# Editing a nanobody against a Xanthomonadaceae SmpA/OmlA lipoprotein

The target was a lipoprotein SmpA/OmlA domain-containing protein from Xanthomonadaceae, possibly just one domain of it: MHIRILQIFFLVTLTSYSSSAVSSPLLSSLAAELRAMRALPMATPTNARCPSDTAPLIGLSQNQLQVALGKPDFINKSDRSWTYFFTSPVPPHQFGGGYPELSFAIGTTKRVVNVTCHYSR

The starting binder was a 119-residue nanobody (VHH): QVKLQESGGGLVQPGESLTLSCAVSVRTFSTYAMGWYRQAPGKQREMVASILSDGRTFYLDSVKGRFTVSRDNTKNTVKLQMNSLKPEDTAIYYCNAFRFVDFTELEYWGQGTQVTVSS

Predicted structure:
């Protein structure tokens, strides 16, 4: 009675293919736009607009946001959101002006679960 | 290797015009945000004008209406038309290319071209 022991080398290569989230054209465009506006003097008028579709930003990691967009202008700890003001530097204690506020809700896995954009009041 | 080469600087009188040009040797030029920065002696470098890959533009407020930035994605060039020049516009002008991709900032600077507006 010959028992052939088949040694199956199971090489489990978990290739998680993260499809193109890191190279998102929207994130690249937002990074370039914010960099240009943040290089202007404080309170320089700009004409930035909220993006029409923010779905490509869902699932980005907190680290990806920080590397691309830098330090958020506001962090709401109660809802774990990071907000970026898409304008030139805002003077202290000046609220509103009609610029886009892009807010990222960060889930418990440190990934973006929702994105909203509204114009400041 | 990416190279940015500015041209068109010089000495002019107040109220005259200059056109700066920047030739960019990169395969994917249309994906870069382009900008013009300037630095006067003893001052910090400041952004003067930028043009994004989608054609949107941003200007330093003191140059709005006098300066116009444009790009030609077929010739890989960015230009700065400077009209109604003032002595305060005297500086070295630098071309800048910027793109963010794959956790990396790609940024390149030209060597600069001098613009002098006599007083």
């Amino acid at each position: 009675m010959h028992i052939r022991i088949l040694q199956i080398f199971f090489l489990v290569t978990l290739t998680s293919y993260s499809s193109s989230a890191v190279s998102s054209p929207l994130l690249s465009s937002l990074a370039a736009e914010l960099r240009a506006m943040r290089a202007l003097p404080m309170a320089t008028p700009t004409n930035a607009r909220c993006p029409s579709d923010t779905a490509p930003l869902i699932g980005l990691s907190q680290n990806q946001l920080q590397v691309a967009l830098g330090k958020p202008d506001f962090i709401n700890k109660s809802d774990r959101s990071w907000t970026y003001f898409f304008t030139s530097p805002v003077p202290p204690h000046q609220f509103g002006g009609g610029y886009p506020e892009l807010s990222f809700a960060i889930g418990t896995t440190k990934r973006v679960v929702n994105v909203t954009c509204h114009y400041s009041r | 290797q990416v190279k940015l080469q500015e041209s068109g600087g010089g000495l002019v009188q107040p109220g005259e015009s200059l056109t700066l040009s920047c030739a960019v040797s990169v395969r994917t030029f249309s994906t870069y945000a382009m900008g013009w920065y300037r630095q006067a002696p003893g001052k910090q470098r400041e952004m003067v004008a930028s043009i994004l890959s989608d054609g949107r533009t941003f200007y330093l407020d003191s140059v709005k209406g006098r300066f116009t930035v444009s790009r030609d994605n077929t010739k890989n060039t960015v230009k700065l038309q400077m009209n109604s020049l003032k002595p305060e516009d005297t500086a070295i002008y630098y071309c800048n290319a910027f793109r963010f991709v794959d956790f990396t900032e790609l940024e390149y600077w030209g060597q600069g071209t001098q613009v002098t507006v006599s007083s």

The site centered on two helical stretches of the target, S28 to A39 and N63 to A68, with neighboring loops. The first offered several alanines, M37 and the charged residues E33 and R35. The nanobody met the site with CDR2, CDR3 and part of its framework.

Numbering is sequential along each chain, not an antibody scheme. All structures and binding effects here were computed rather than measured, so they may be mistaken. Each variant was built from and compared with the incumbent, the best design up to that point.

## 1. L52E

The binder's L52, in CDR2, rested against target A32 and E33. With glutamate there, the variant badly underperformed the starting design in silico and had no reliable pose. The edit probably gave up useful hydrophobic packing while putting a negative charge beside E33.

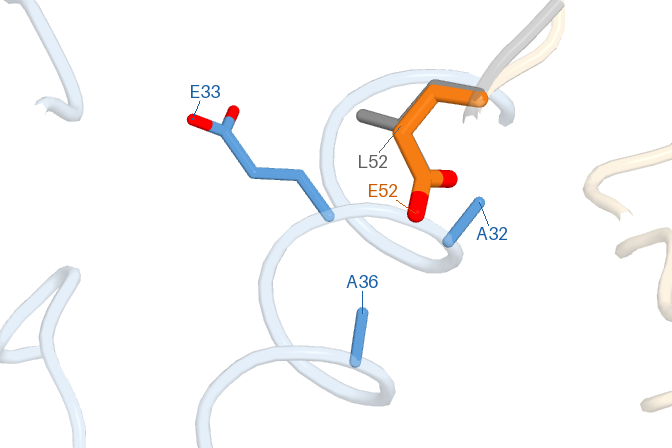
L52E overlaid on the incumbent's pose near target A32, E33 and A36, with the old side chain gray, the new one orange and target residues blue. Here and below, any dashes link polar atoms that lie close in one sampled model; the text follows the consensus of the predictions, so the two can differ.

## 2. D54E/N96S

In the binder, D54 of CDR2 only grazed target S29, and N96 of CDR3 made no consistent target contact. The pair underperformed by a wide margin in silico, with no dependable placement. Such sparse contacts did not explain the loss, and neither edit could be singled out.

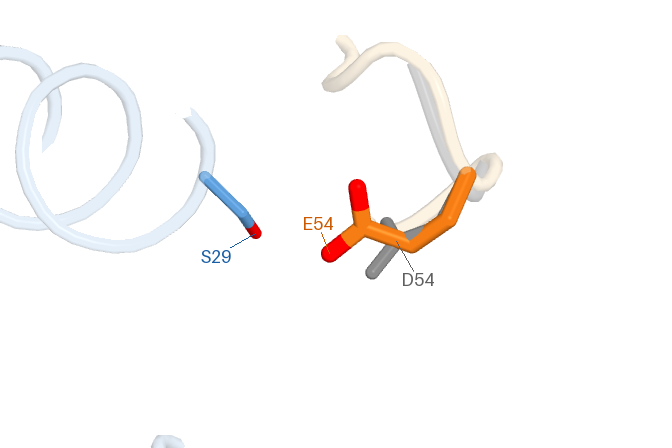
D54E beside target S29, overlaid on the incumbent's pose.

## 3. L52F/D102Y

Aromatic rings replaced binder L52, which lay on target A32 and E33, and CDR3's D102, which brushed target S23. In silico, this variant fell far short of the incumbent. No convincing complex emerged, perhaps because one or both rings needed more room than the site allowed.

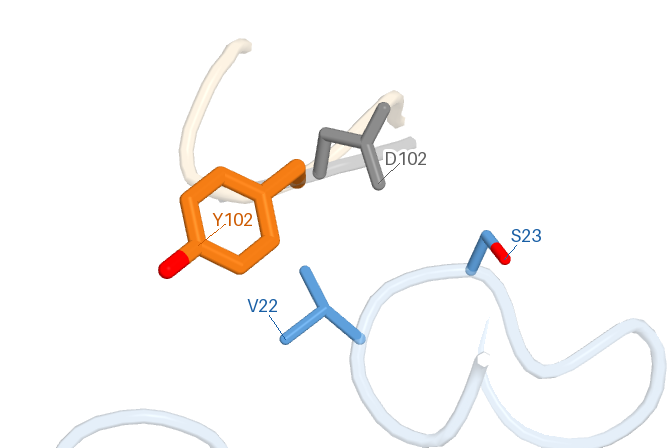
D102Y near target V22 and S23, shown on the incumbent's pose.

## 4. D102R

Binder D102, with its faint contact to target S23, became arginine. The variant underperformed severely in silico and could not be placed with confidence. Added length or the reversed charge may have been responsible, since a residue that hardly touches the target can still limit how its loop fits.

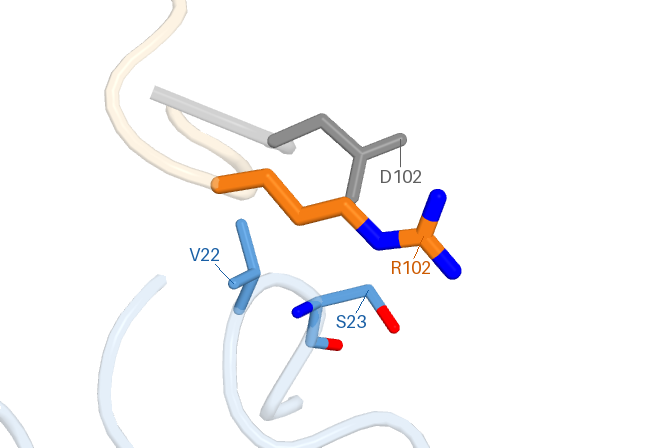
D102R overlaid on the incumbent's pose, with target V22 and S23.

## 5. F100V/F103Q

Both edits removed rings from the binder's CDR3. F100 had packed against target L27, A31, V67 and A68 and made a backbone hydrogen bond to S28, while F103 lay against Q64 and V67.

The variant outperformed the starting design in silico and became the incumbent. V100 kept the backbone bond and the packing on A31 and A68. Q103 stayed against Q64 and gained a hydrogen bond to target N63. A compact hydrophobe may have suited the alanine surface, and an amide the polar one, though the credit could not be divided.

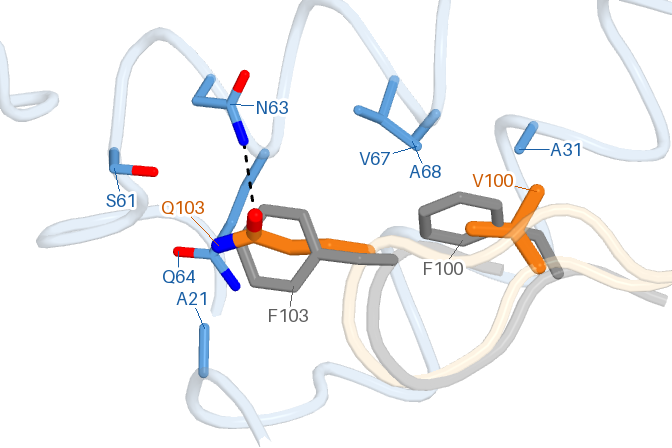
F100V/F103Q among target A31, N63, Q64, V67 and A68.

## 6. L52R/F98W

Binder L52 sat on target A32 and E33, and CDR3's F98 on A32 and R35. The edited design heavily underperformed the incumbent in silico, leaving no trustworthy pose. Arginine could in principle have paired with E33, but both replacements were larger and may have crowded the helix around A32.

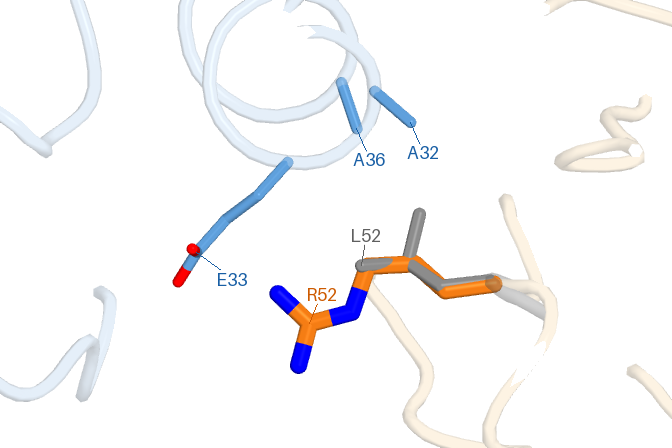
L52R with target A32, E33 and A36, laid onto the incumbent's pose.

## 7. A33I/N96L

The binder's A33, in CDR1, skimmed target A32, and its N96 now donated or accepted a hydrogen bond at target R35. Making both more hydrophobic led to marked underperformance in silico and an uncertain pose. Leucine could not supply that bond, and isoleucine may have been too bulky.

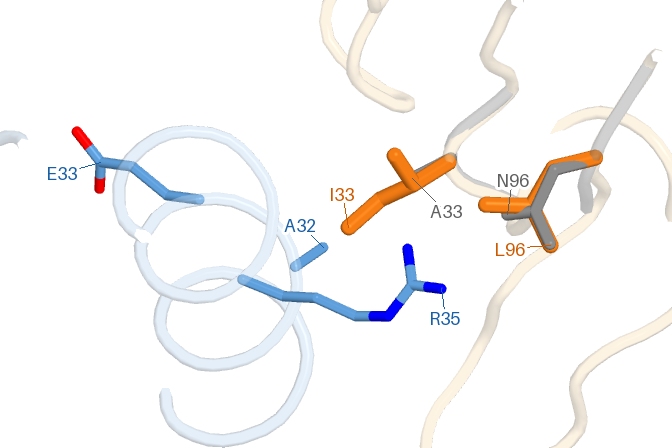
A33I/N96L near target A32, E33 and R35, on the incumbent's pose.

## 8. D102S/E107Y

Binder D102 lightly touched target S23, whereas E107, also in CDR3, formed a salt bridge with target R35. This combination greatly underperformed in silico. With no settled pose to inspect, loss of the charge pair was the likelier cause, though the edits were not separated here.

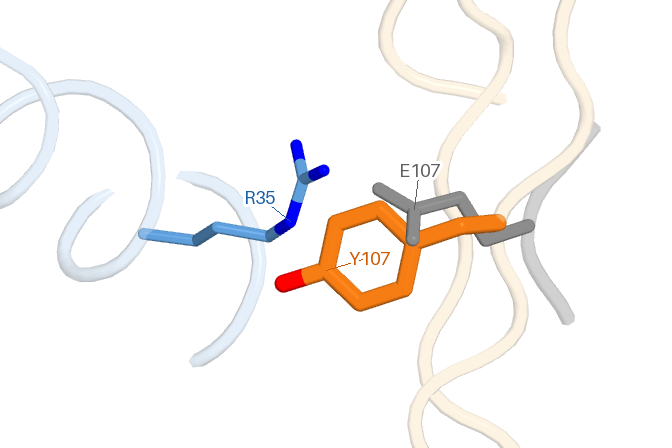
E107Y beside target R35, overlaid on the incumbent's pose.

## 9. V100N/Q103K

Binder V100 packed on target A31 and A68 and bonded to S28 through the backbone. Q103 bonded to target N63 and leaned on Q64. In silico the variant underperformed sharply, without a credible pose. Asparagine may have matched the alanines poorly, and lysine could not reproduce glutamine's ability to both donate and accept hydrogen bonds.

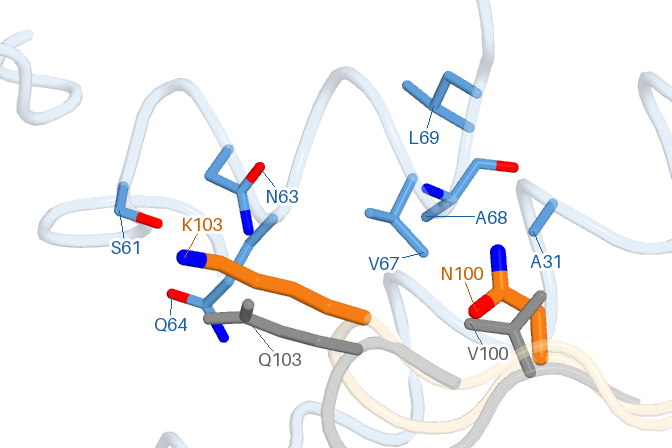
V100N/Q103K on the incumbent's pose, with target A31, N63, Q64, V67 and A68.

## 10. Q103K/T104L

These edits replaced binder Q103, the partner of target N63 and Q64, and T104, which just reached target V67. The result was a large underperformance in silico. The pose shifted, and K103 and L104 only grazed V67. Losing the glutamine's contacts plausibly mattered, although T104L could have contributed.

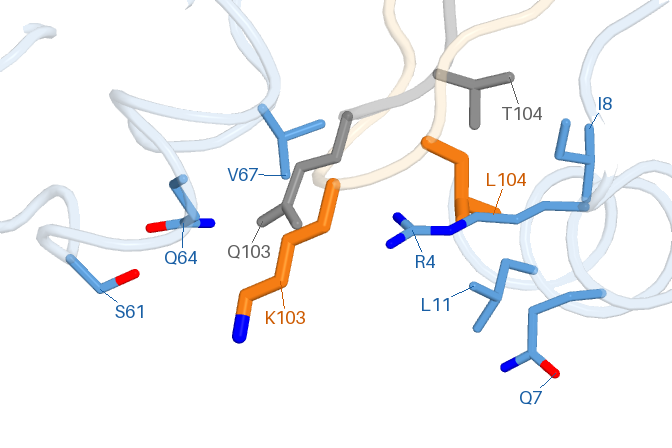
Q103K/T104L with target residues including S61, Q64 and V67.

## 11. E105A

The binder's E105, in CDR3, made only glancing contact with target V67. The alanine variant outperformed the incumbent in silico and took its place.

A105 still hardly touched V67, but contacts changed elsewhere. Binder F98 gained packing on target A31, V100 traded packing on A31 for S28, and binder Y37 lost a hydrogen bond to target R35. These changes did not clearly explain the gain. Removing an unpaired charge near a hydrophobic residue may have helped the loop settle.

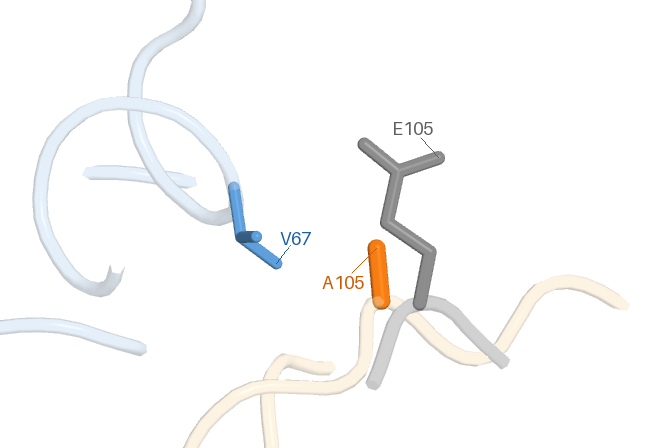
E105A next to target V67.

## 12. E107K

This edit reversed the charge of binder E107, which was salt-bridged to target R35. On its own it underperformed drastically in silico, and no reliable pose remained. Lysine would be expected to repel R35. Together with the E107Y variant, this suggested that position 107 needed an acid.

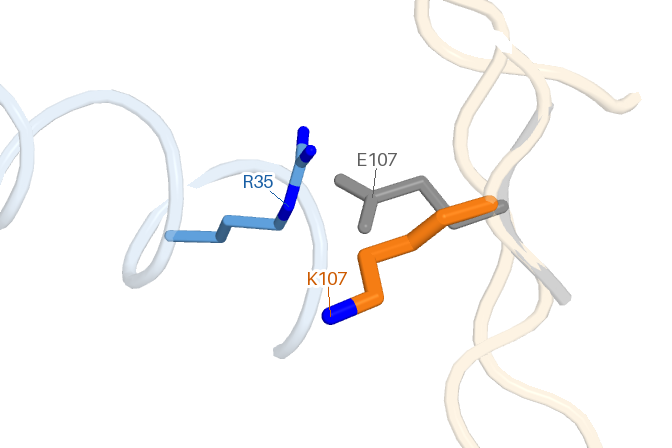
E107K and target R35, shown on the incumbent's pose.

## 13. D102S

Binder D102, by now brushing target S24 and Q64, was changed to serine alone. The variant roughly matched the incumbent in silico and was not carried forward. S102 made similarly light contact with S23 and Q64. The acid therefore seemed dispensable, which pointed further toward E107Y as the problem in variant 8.

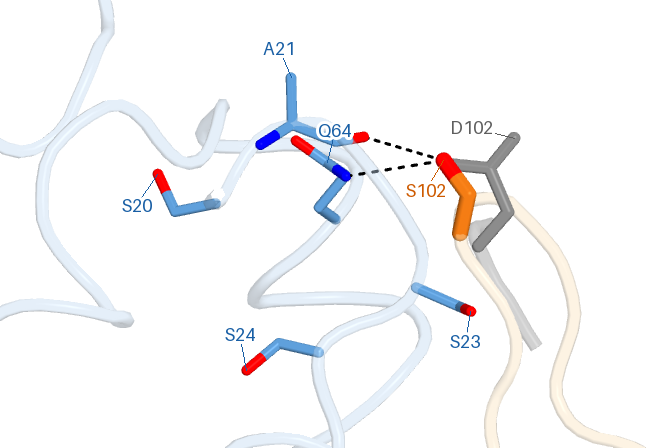
D102S near target S20, A21, S23, S24 and Q64.

## 14. N96A

Alanine replaced binder N96, the residue hydrogen-bonded to target R35. In silico, the variant underperformed by a long way and lacked a dependable pose. This isolated edit suggested that position 96 needed a polar group able to reach the arginine, consistent with the earlier serine and leucine variants.

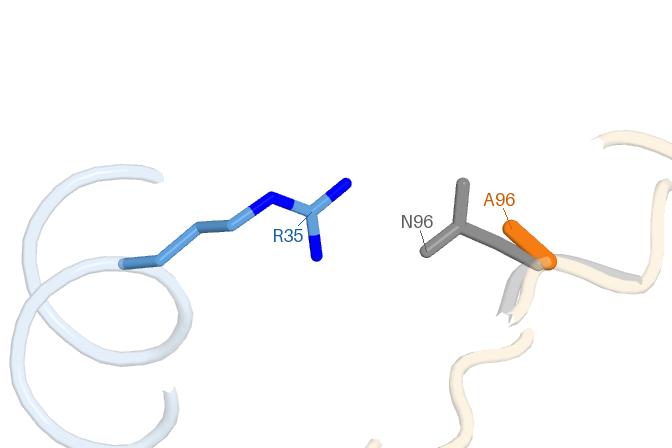
N96A beside target R35, laid onto the incumbent's pose.

## 15. F58W/F98D

The binder's F58, in CDR2, covered target A36 and M37, while F98 lay across A31, A32 and R35. Changing both produced severe underperformance in silico, with no clear placement. Aspartate offered R35 a charge but gave up the ring's packing, and tryptophan may have been oversized at 58.

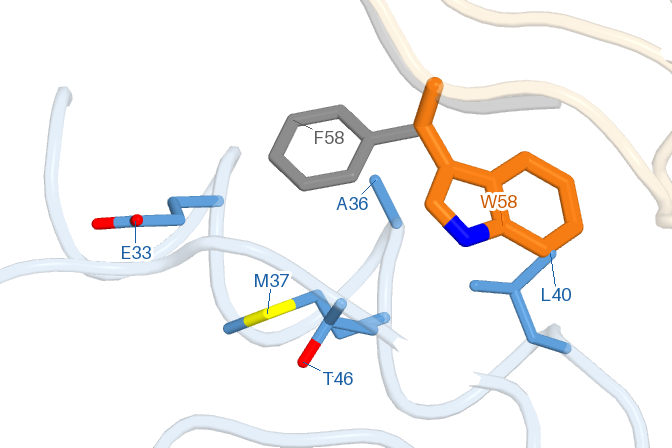
F58W on the incumbent's pose, with target E33, A36, M37 and L40.

## 16. F58P/D102Q

Binder F58 packed on target A36 and M37, and D102 grazed S24 and Q64. This variant substantially underperformed in silico. The pose moved, and neither new residue held a consistent target contact. Binder N96 also lost its bond to R35, and Q103 its packing on Q64. Proline probably sacrificed the ring's packing and may have distorted the backbone, but D102Q could have shared the blame.

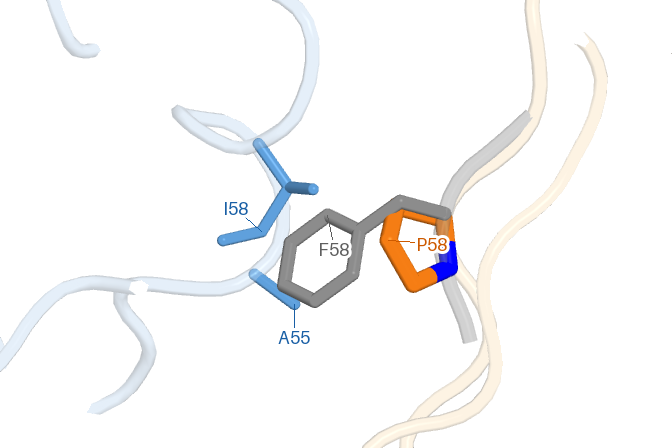
F58P with target A55 and I58, the earlier binder laid onto the variant's pose.

## 17. N96D/D102G

Binder N96 was hydrogen-bonded to target R35, and D102 sat loosely by S24 and Q64. In silico the pair outperformed the incumbent, and both edits were kept.

D96 formed a salt bridge with R35, adding charge complementarity with almost no change in size. G102 only skimmed target A21, S23 and Q64, and may have given the loop more freedom. The salt bridge was an appealing explanation, but neither edit was tried alone.

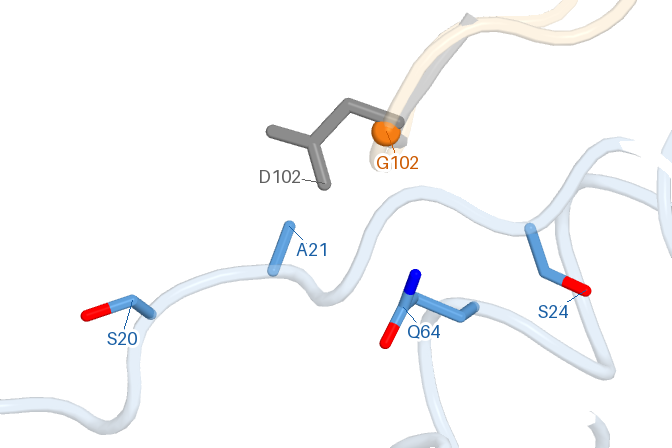
D102G near target S20, A21, S24 and Q64.

## 18. D96Y/Q103L

Binder D96 was paired with target R35, while Q103 bonded to N63 and packed on A21 and Q64. With tyrosine and leucine in their places, the variant strongly underperformed in silico and had no convincing pose. Both edits removed the chemistry behind a polar contact, and either could have caused the loss.

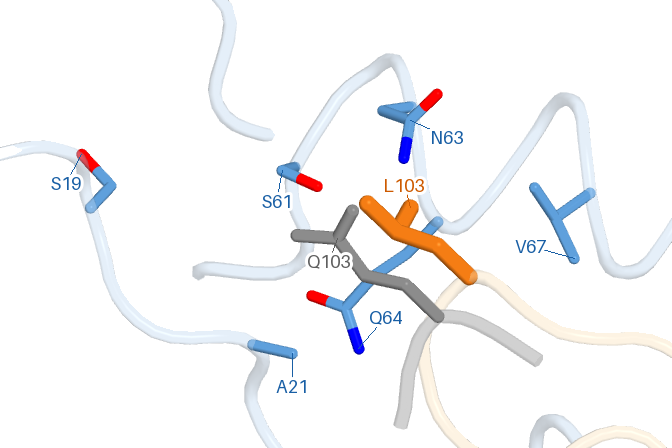
Q103L overlaid on the incumbent's pose, with target A21, N63, Q64 and V67.

## What the predictions favor against this target

The best design was variant 17, carrying N96D/F100V/D102G/F103Q/E105A. It far outperformed the start in silico and had a confidently predicted interface.

Its sequence was: QVKLQESGGGLVQPGESLTLSCAVSVRTFSTYAMGWYRQAPGKQREMVASILSDGRTFYLDSVKGRFTVSRDNTKNTVKLQMNSLKPEDTAIYYCDAFRVVGQTALEYWGQGTQVTVSS

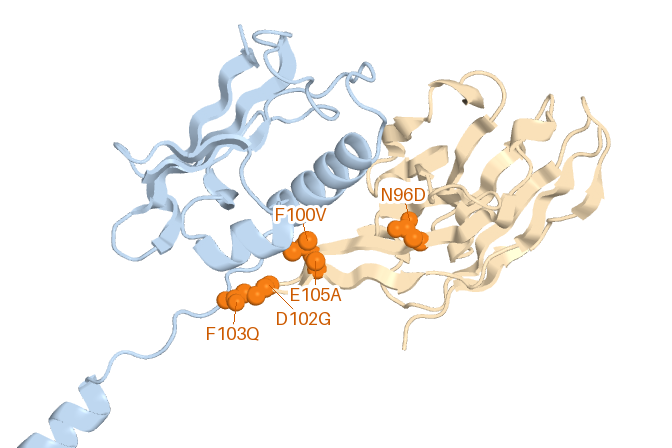
The final complex, with the target pale blue, the binder pale orange and side chains that differ from the start as orange spheres.

The predictions favored acids at binder positions 96 and 107, both paired with target R35. Asparagine was workable at 96, whereas alanine there or lysine at 107 was very costly.

Along the same target helix, they favored hydrophobic packing from binder L52 on A32 and E33, F58 on A36 and M37, and F98 on A31, A32 and R35. Every variant altering these positions did much worse, though only L52E was tested alone. Binder R56 paired with target E33, while framework M47 covered A36, A39 and L40 and framework L60 met P41. Those three were never edited, so their importance was untested.

Further along CDR3, the preferred combination was a compact hydrophobe at 100, by target S28 and A68, and glutamine at 103 to bond with N63. Small residues suited the peripheral positions, with glycine or serine at 102 and alanine at 105. The changes to avoid for predicted binding were long or bulky side chains at 102, charge or extra bulk at 52, lysine or leucine at 103, and loss of the polar partners of target R35.